# Side-chain swaps in a minibinder against a PadR regulator

The target is the transcription regulator PadR N-terminal domain-containing protein.

Target sequence: MEKSLRERLVKSHLDLIVLWLLKTKPRWGYEINIEIRERFKVYLSAGTLYPLLHSLEDKRYLEGVWESEKGRGRRIYRITPEGELFLSAGEKASQELLRKLSSNSEQT

Starting binder sequence: GLEDAQKVINKMRSYAKEVDPLHLLVEYVVVEVYNFVGKQTGDDKLAKKIADAFRKKIFDYLEQYPKATKEELLKKLIEEFKKVAKDVLQ

Here is the predicted structure of the unmutated complex.
Amino acid sequence: MEKSLRERLVKSHLDLIVLWLLKTKPRWGYEINIEIRERFKVYLSAGTLYPLLHSLEDKRYLEGVWESEKGRGRRIYRITPEGELFLSAGEKASQELLRKLSSNSEQT
Amino acid sequence: GLEDAQKVINKMRSYAKEVDPLHLLVEYVVVEVYNFVGKQTGDDKLAKKIADAFRKKIFDYLEQYPKATKEELLKKLIEEFKKVAKDVLQ
């Protein structure tokens, strides 16, 4: 029950979580997966992670660049200014939702 | 267990049908190898060590065989993963 709820919450906020991780430094997809496991205890399938990265890239919230390491390509992702604005708005919206949910009395 | 290893192989086959750049297919598979080892051993540091070594072997193969087809890459990915699974599941 708790593990299932945690996975649902993480997966429903993956776009914000990914952008949040990229705000500190550029990362490649494998590194993003490791960070999500370490911080949130969720094993994220590649079939979930990489389509999301592609979607965020299409929306211009992040950009990917191929980097070669002695003929070994990897795609490095970095947050864009548009992505930072989206992240900030998403953080505010999430905080407001949690404030309302945690209030058992109306606070108008 | 062996069922979890077969699930990873099935994912590799599915990804190969959808993912065009060979280097991106390798990245998808490396994530799945990391997840597999972490789940089987409970040791995320070991999972990273094994996945990094797996990735290196695959990219070394692609450097040696720059004209490798996607089918040849998939065969190599499965071959190397089976070695990982054998070592981890003992």

Every structure and effect described here comes from a computer prediction of how the two proteins fit together, not from measurement.

## Trial 1: Phe59→Lys

Swapping Phe59→Lys in the binder's helix 3 makes the modelled interaction much weaker than with the starting design, our first baseline. The phenylalanine ring rests against target Arg72. Lysine would put a positive charge beside that arginine, which may be why the variant cannot be placed reliably.

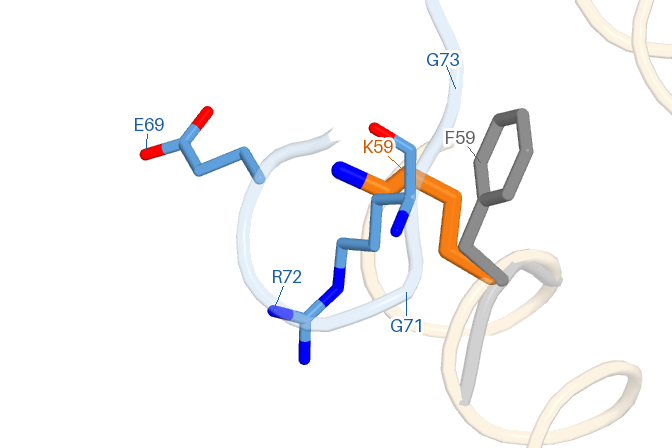
Phe59→Lys overlaid on the baseline pose, with the old side chain in gray, the new one in orange and target Glu69, Gly71, Arg72 and Gly73 in blue. The close-ups each come from a single predicted structure, whose polar contacts are dashed; the text goes by what most predictions agree on, which may be fewer bonds.

## Trial 2: Gly38→Leu

With Gly38→Leu in helix 2, the modelled interaction gets weaker. The glycine backbone hydrogen-bonds to target Tyr43, whereas the variant sits differently, its leucine just grazing target Ser68 and Gly71. The original arrangement probably lacks room for a bulky side chain.

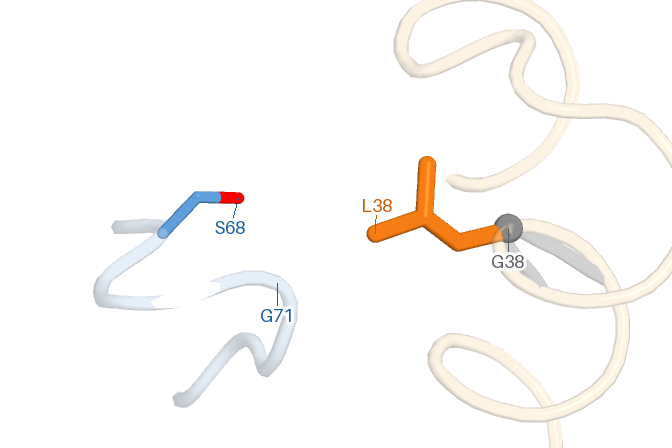
Gly38→Leu near target Ser68 and Gly71, with the old binder overlaid on the new pose.

## Trial 3: Tyr28→Ile

Tyr28→Ile, also in helix 2, greatly weakens the modelled interaction. The tyrosine lies against target Ala46 and Tyr50, and no dependable pose emerges without it. A shorter, branched isoleucine probably cannot cover the same surface as the flat ring.

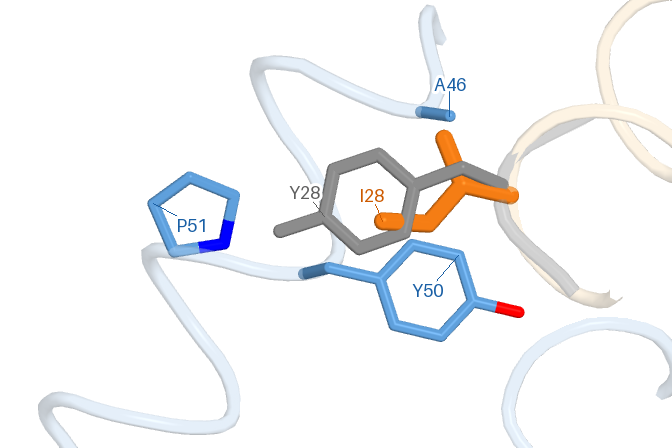
Tyr28→Ile overlaid on the baseline pose, with target Ala46, Tyr50 and Pro51.

## Trial 4: Glu27→Trp and Lys48→Leu

This trial pairs Glu27→Trp in helix 2 with Lys48→Leu in helix 3, and the modelled interaction is far weaker. In the baseline, Glu27 touches target Trp28 and Tyr50, while Lys48 meets target Ile34. Tryptophan may crowd its aromatic neighbours, but with two swaps and an uncertain pose, neither can be singled out.

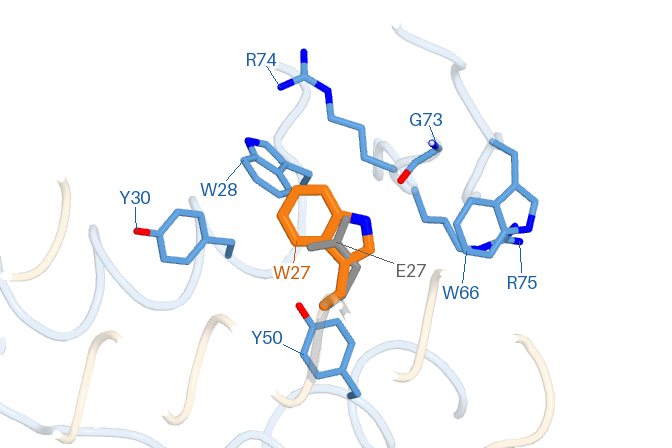
Glu27→Trp overlaid on the baseline pose, among target residues including Trp28, Tyr30, Tyr50 and Trp66.

## Trial 5: Asp52→Arg and Phe59→Leu

Together, Asp52→Arg and Phe59→Leu in helix 3 weaken the modelled interaction sharply. They remove the carboxylate that hydrogen-bonds to target Tyr30 and the ring beside target Arg72. Either loss could matter, and the variant's placement is too uncertain to show new contacts.

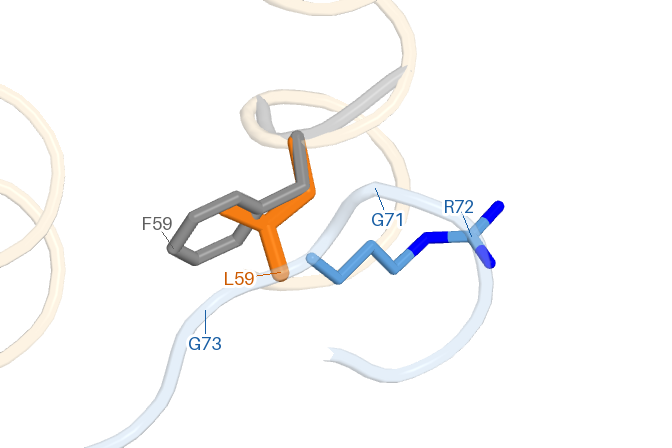
Phe59→Leu overlaid on the baseline pose, beside target Gly71, Arg72 and Gly73.

## Trial 6: Glu27→Lys

On its own, Glu27→Lys gives a much weaker modelled interaction. The variant has no trustworthy pose, so the fate of the contacts with target Trp28 and Tyr50 is unknown. Target Arg75 is nearby, which suggests that a positive charge is unwelcome here.

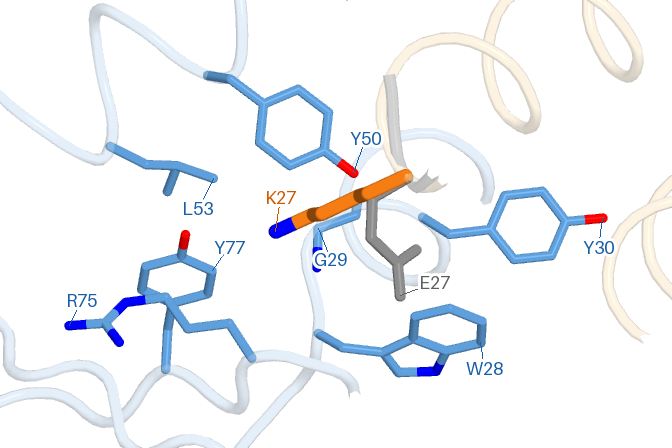
Glu27→Lys overlaid on the baseline pose, with target residues including Trp28, Tyr30, Tyr50 and Arg75.

## Trial 7: Glu32→Pro

The modelled interaction weakens greatly with Glu32→Pro in helix 2. Glutamate hydrogen-bonds to target Ser45 and the backbone of target Ala46. The proline variant sits differently and keeps no consistent contact at this position. Proline cannot make those side-chain bonds and may also bend the helix.

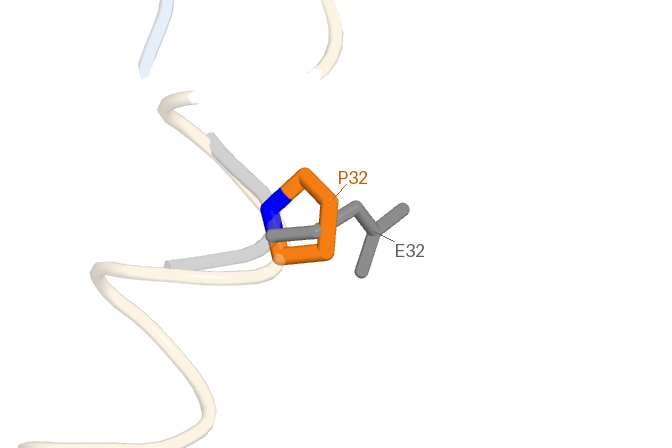
Glu32→Pro with the old binder overlaid on the new pose and no target residue close enough to draw.

## Trial 8: Gly38→Leu and Glu63→Ser

Combining Gly38→Leu with Glu63→Ser in helix 3 leaves the modelled interaction much weaker. The binder again shifts: position 38 loses its bond to target Tyr43, and position 63 trades target Gly71 for a faint contact with target Pro51. Leucine alone is already unfavorable, though the serine may add to the loss.

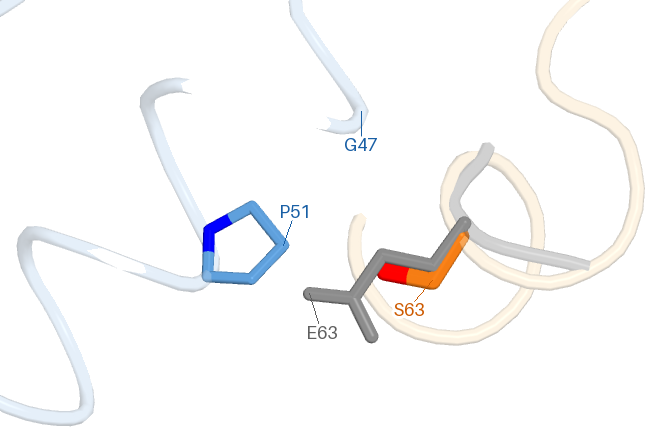
Glu63→Ser near target Gly47 and Pro51, with the old binder overlaid on the new pose.

## Trial 9: Asp44→Glu and Ala51→Thr

With Asp44→Glu and Ala51→Thr, both in helix 3, the modelled interaction gets much stronger, and this variant becomes the baseline.

Asp44 forms a salt bridge with target Arg37 and a hydrogen bond with target Tyr43. The longer glutamate gives up that hydrogen bond but bridges to both Arg37 and Lys41 of the target, despite approaching the like charge of target Glu38. Thr51 sits against target Tyr30 as alanine did, with more surface to offer the ring.

Elsewhere, binder Val31 loses contact with target Tyr30, and target Arg72 loses both a salt bridge to binder Asp60 and an unfavorable approach to binder Lys56. This trial alone cannot divide the credit between the swaps.

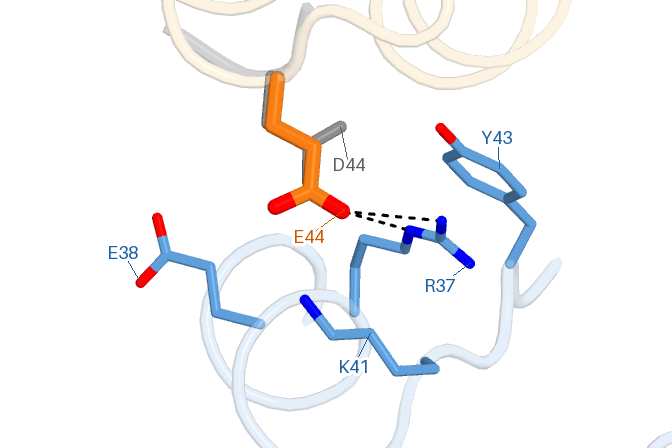
Asp44→Glu with target Arg37, Glu38, Lys41 and Tyr43.

## Trial 10: Glu32→Asp

Glu32→Asp leaves the modelled interaction essentially unchanged, so the baseline keeps glutamate. Aspartate no longer nestles against target Ser45 and Ala46, but it retains the hydrogen bond to the Ala46 backbone. That bond may matter more than side-chain length. Binder Glu44 also ends up clear of target Glu38, which could offset a small loss.

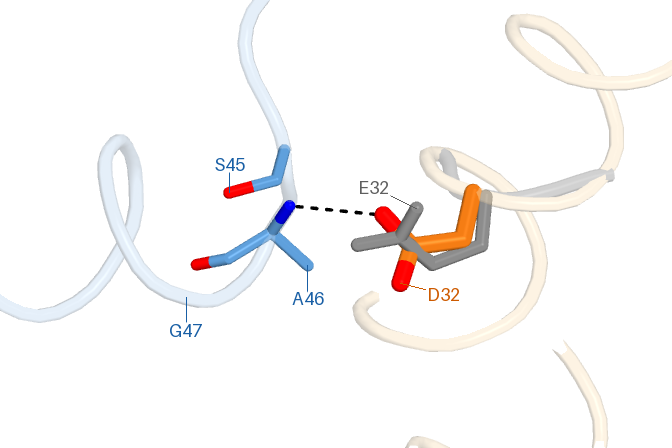
Glu32→Asp beside target Ser45, Ala46 and Gly47.

## Trial 11: Asp52→Glu and Pro66→Asp

Asp52→Glu in helix 3 and Pro66→Asp in a loop make the modelled interaction far weaker. The hydrogen bond from Asp52 to target Tyr30 gives way to a glancing contact, and binder Glu44 loses its bridge to target Lys41. Binder Arg55 also approaches the like charge of target Arg74.

New contacts from binder Val31 to target Tyr30 and binder Lys48 to target Glu38 do not appear to compensate. Position 66 makes no lasting target contact in either design, but removing its proline could affect the fold.

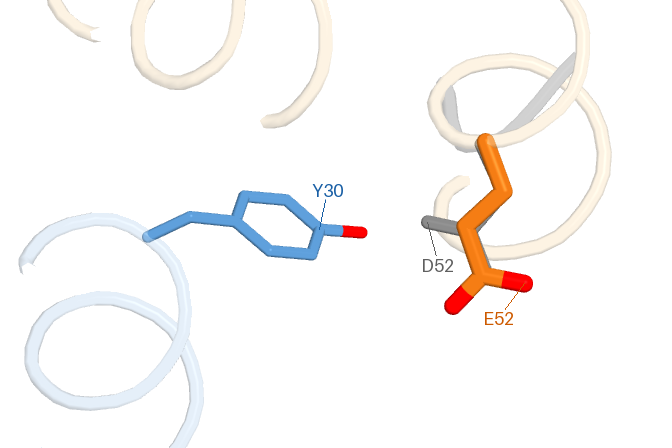
Asp52→Glu next to target Tyr30.

## Trial 12: Glu44→Arg

Reversing a charge with Glu44→Arg weakens the modelled interaction. Arginine pairs with target Glu38, but forfeits the salt bridges to target Arg37 and Lys41 and sits near that lysine's positive charge. This mixed patch seems, on balance, to prefer an acid.

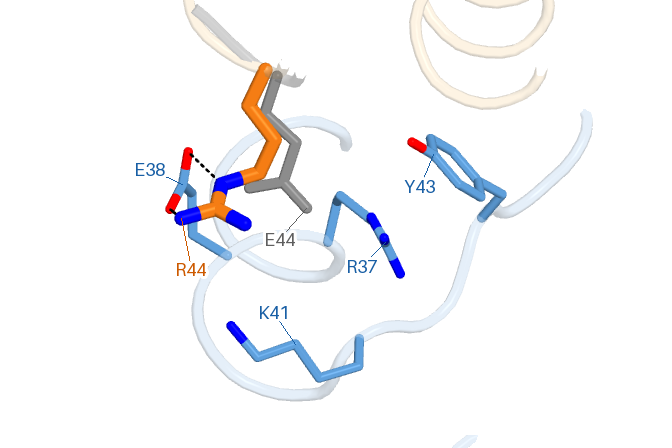
Glu44→Arg with target Arg37, Glu38, Lys41 and Tyr43.

## Trial 13: Glu32→Arg and Lys39→Ser

After Glu32→Arg and Lys39→Ser in helix 2, the modelled interaction is much weaker. In the baseline, Glu32 accepts a hydrogen bond from the backbone of target Ala46, and Lys39 lies along target Tyr43. Arginine's side chain cannot accept that bond, and serine may fall short of the ring. With no reliable pose, both explanations remain tentative.

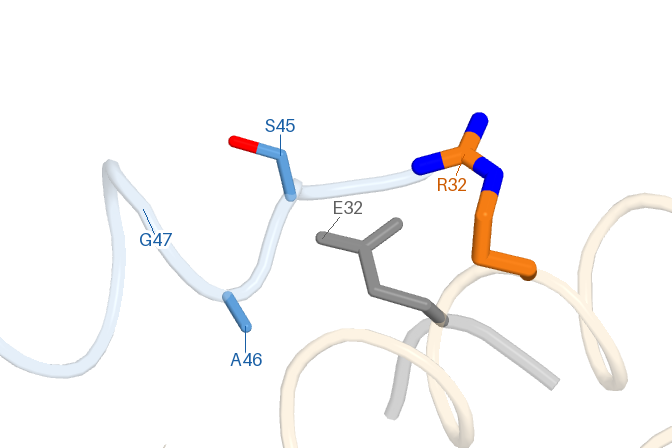
Glu32→Arg overlaid on the baseline pose, beside target Ser45, Ala46 and Gly47.

## Trial 14: Tyr15→Met and Leu62→Asp

Pairing Tyr15→Met in helix 1 with Leu62→Asp in helix 3 greatly weakens the modelled interaction. Tyrosine covers target Ala46 and Gly47 and hydrogen-bonds to the Gly47 backbone, while methionine only brushes Ala46. Leu62 has no regular target partner, and aspartate there just reaches target Arg72. The lost tyrosine contacts are a plausible cause, but replacing a hydrophobic leucine with a charge might also unsettle the binder.

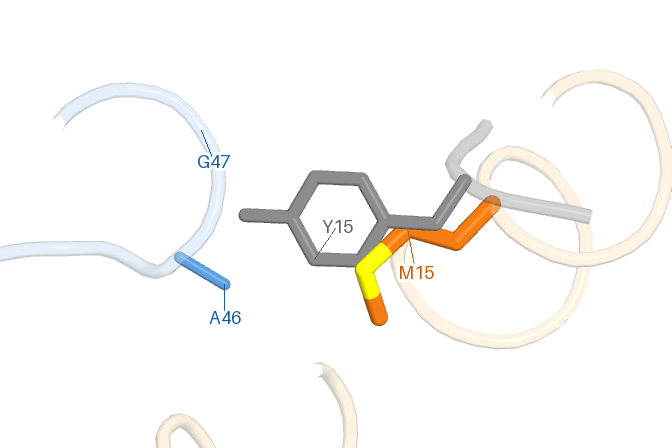
Tyr15→Met beside target Ala46 and Gly47.

## Trial 15: Leu24→Asn and Val31→Tyr

Leu24→Asn and Val31→Tyr, both in helix 2, produce a far weaker modelled interaction. Leu24 ordinarily presses against target Tyr50 and Trp66, and Val31 fits among target Asn33, Ala46 and Tyr50. The variant finds no convincing placement, perhaps because asparagine is too polar for the first site or tyrosine too large for the second.

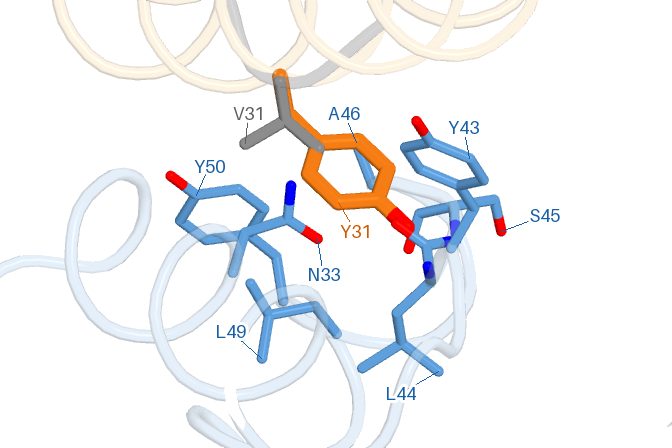
Val31→Tyr overlaid on the baseline pose, with target residues including Asn33, Tyr43, Ala46 and Tyr50.

## Trial 16: Thr51→Ala

Restoring the starting residue with Thr51→Ala makes the modelled interaction much weaker. Position 51 loses its hold on target Tyr30, and binder Glu44 no longer bridges to target Lys41. This isolates the threonine as important when Glu44 is present, possibly because it helps seat helix 3 so that the glutamate can reach both partners.

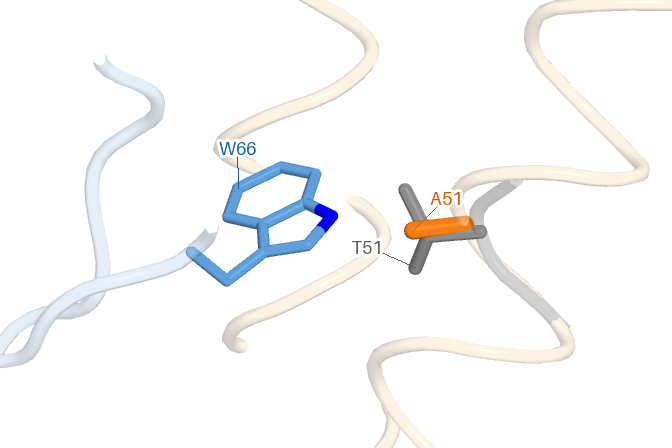
Thr51→Ala with target Trp66, the old binder overlaid on the new pose.

## Trial 17: Gly38→Leu

Applied to the baseline carrying Glu44 and Thr51, Gly38→Leu weakens the modelled interaction sharply. The pose changes, the backbone bond to target Tyr43 disappears, and leucine merely skims target Gly71. All three variants with Leu38 reposition the binder, which supports the idea that space here is tight.

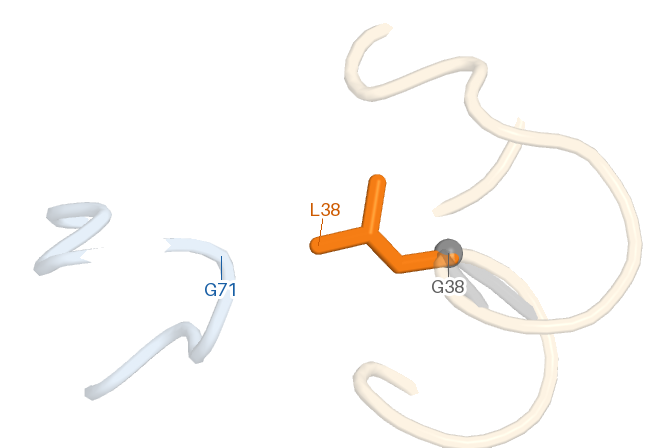
Gly38→Leu near target Gly71, with the old binder overlaid on the new pose.

## Trial 18: Glu27→Pro

With Glu27→Pro, the modelled interaction becomes far weaker. In this baseline, the glutamate contacts target Tyr50 and Arg74 and hydrogen-bonds to the backbone of target Arg75. The variant's pose is uncertain, but proline would lack that reach and could distort helix 2.

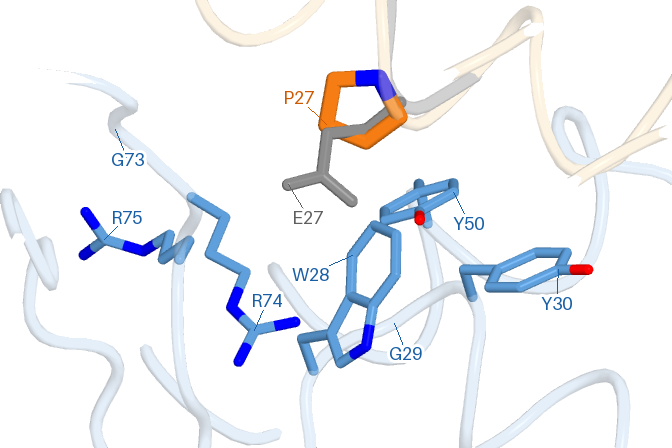
Glu27→Pro with target residues including Trp28, Tyr50, Arg74 and Arg75.

## Trial 19: Pro21→Asn

Pro21→Asn, in the loop before helix 2, strengthens the modelled interaction and joins the baseline. Both residues rest against target Trp66. Elsewhere, binder Val31 loses contact with target Tyr50, and binder Glu44 is no longer close to target Glu38. A more flexible loop might help, but the contacts do not clearly explain the gain.

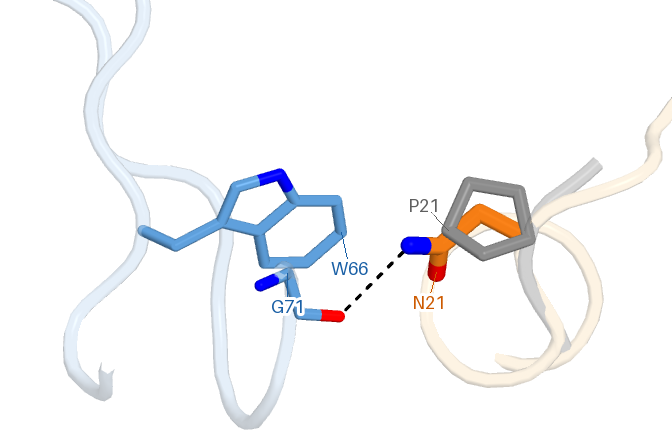
Pro21→Asn with target Trp66 and Gly71.

## The best design and what the target wants

The best design in the series carries Pro21→Asn, Asp44→Glu and Ala51→Thr. Its interface is confidently predicted, and its modelled interaction is much stronger than the starting design's.

Final binder sequence: GLEDAQKVINKMRSYAKEVDNLHLLVEYVVVEVYNFVGKQTGDEKLAKKITDAFRKKIFDYLEQYPKATKEELLKKLIEEFKKVAKDVLQ

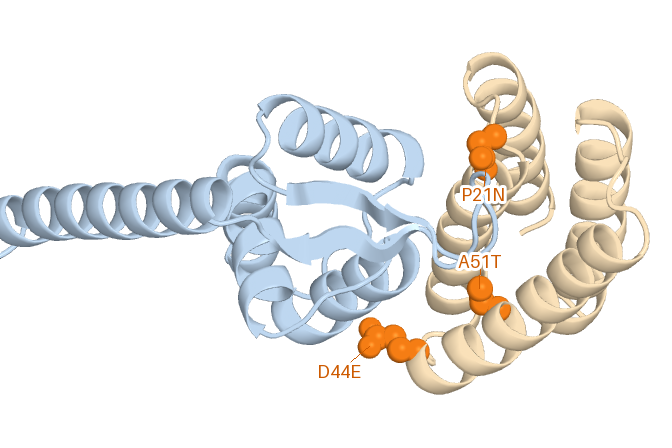
The whole final complex, with the target in pale blue, the binder in pale orange and the side chains that differ from the start as orange spheres.

Along binder helix 2, the predictions favor glutamate at 27 near target Tyr50 and Arg75, and tyrosine at 28 against target Ala46 and Tyr50. Position 32 does equally well with either acid bonding to the backbone of target Ala46, and glycine suits position 38 beside target Tyr43.

On helix 3, they favor glutamate at 44, reaching target Arg37 and Lys41, together with threonine at 51 against target Tyr30. Phenylalanine is preferred to lysine at 59, although it has no regular target contact in the final model. In the loop beside target Trp66, asparagine at 21 is preferred to proline.

The binder's aromatic Tyr15, hydrophobic Leu24 and Val31, and hydrogen-bonding Asp52 also look worth keeping, though each is changed only alongside another swap. The predictions argue against proline at 27 or 32, leucine at 38, smaller replacements such as isoleucine at 28 or alanine at 51, and positive charge at 27, 44 or 59.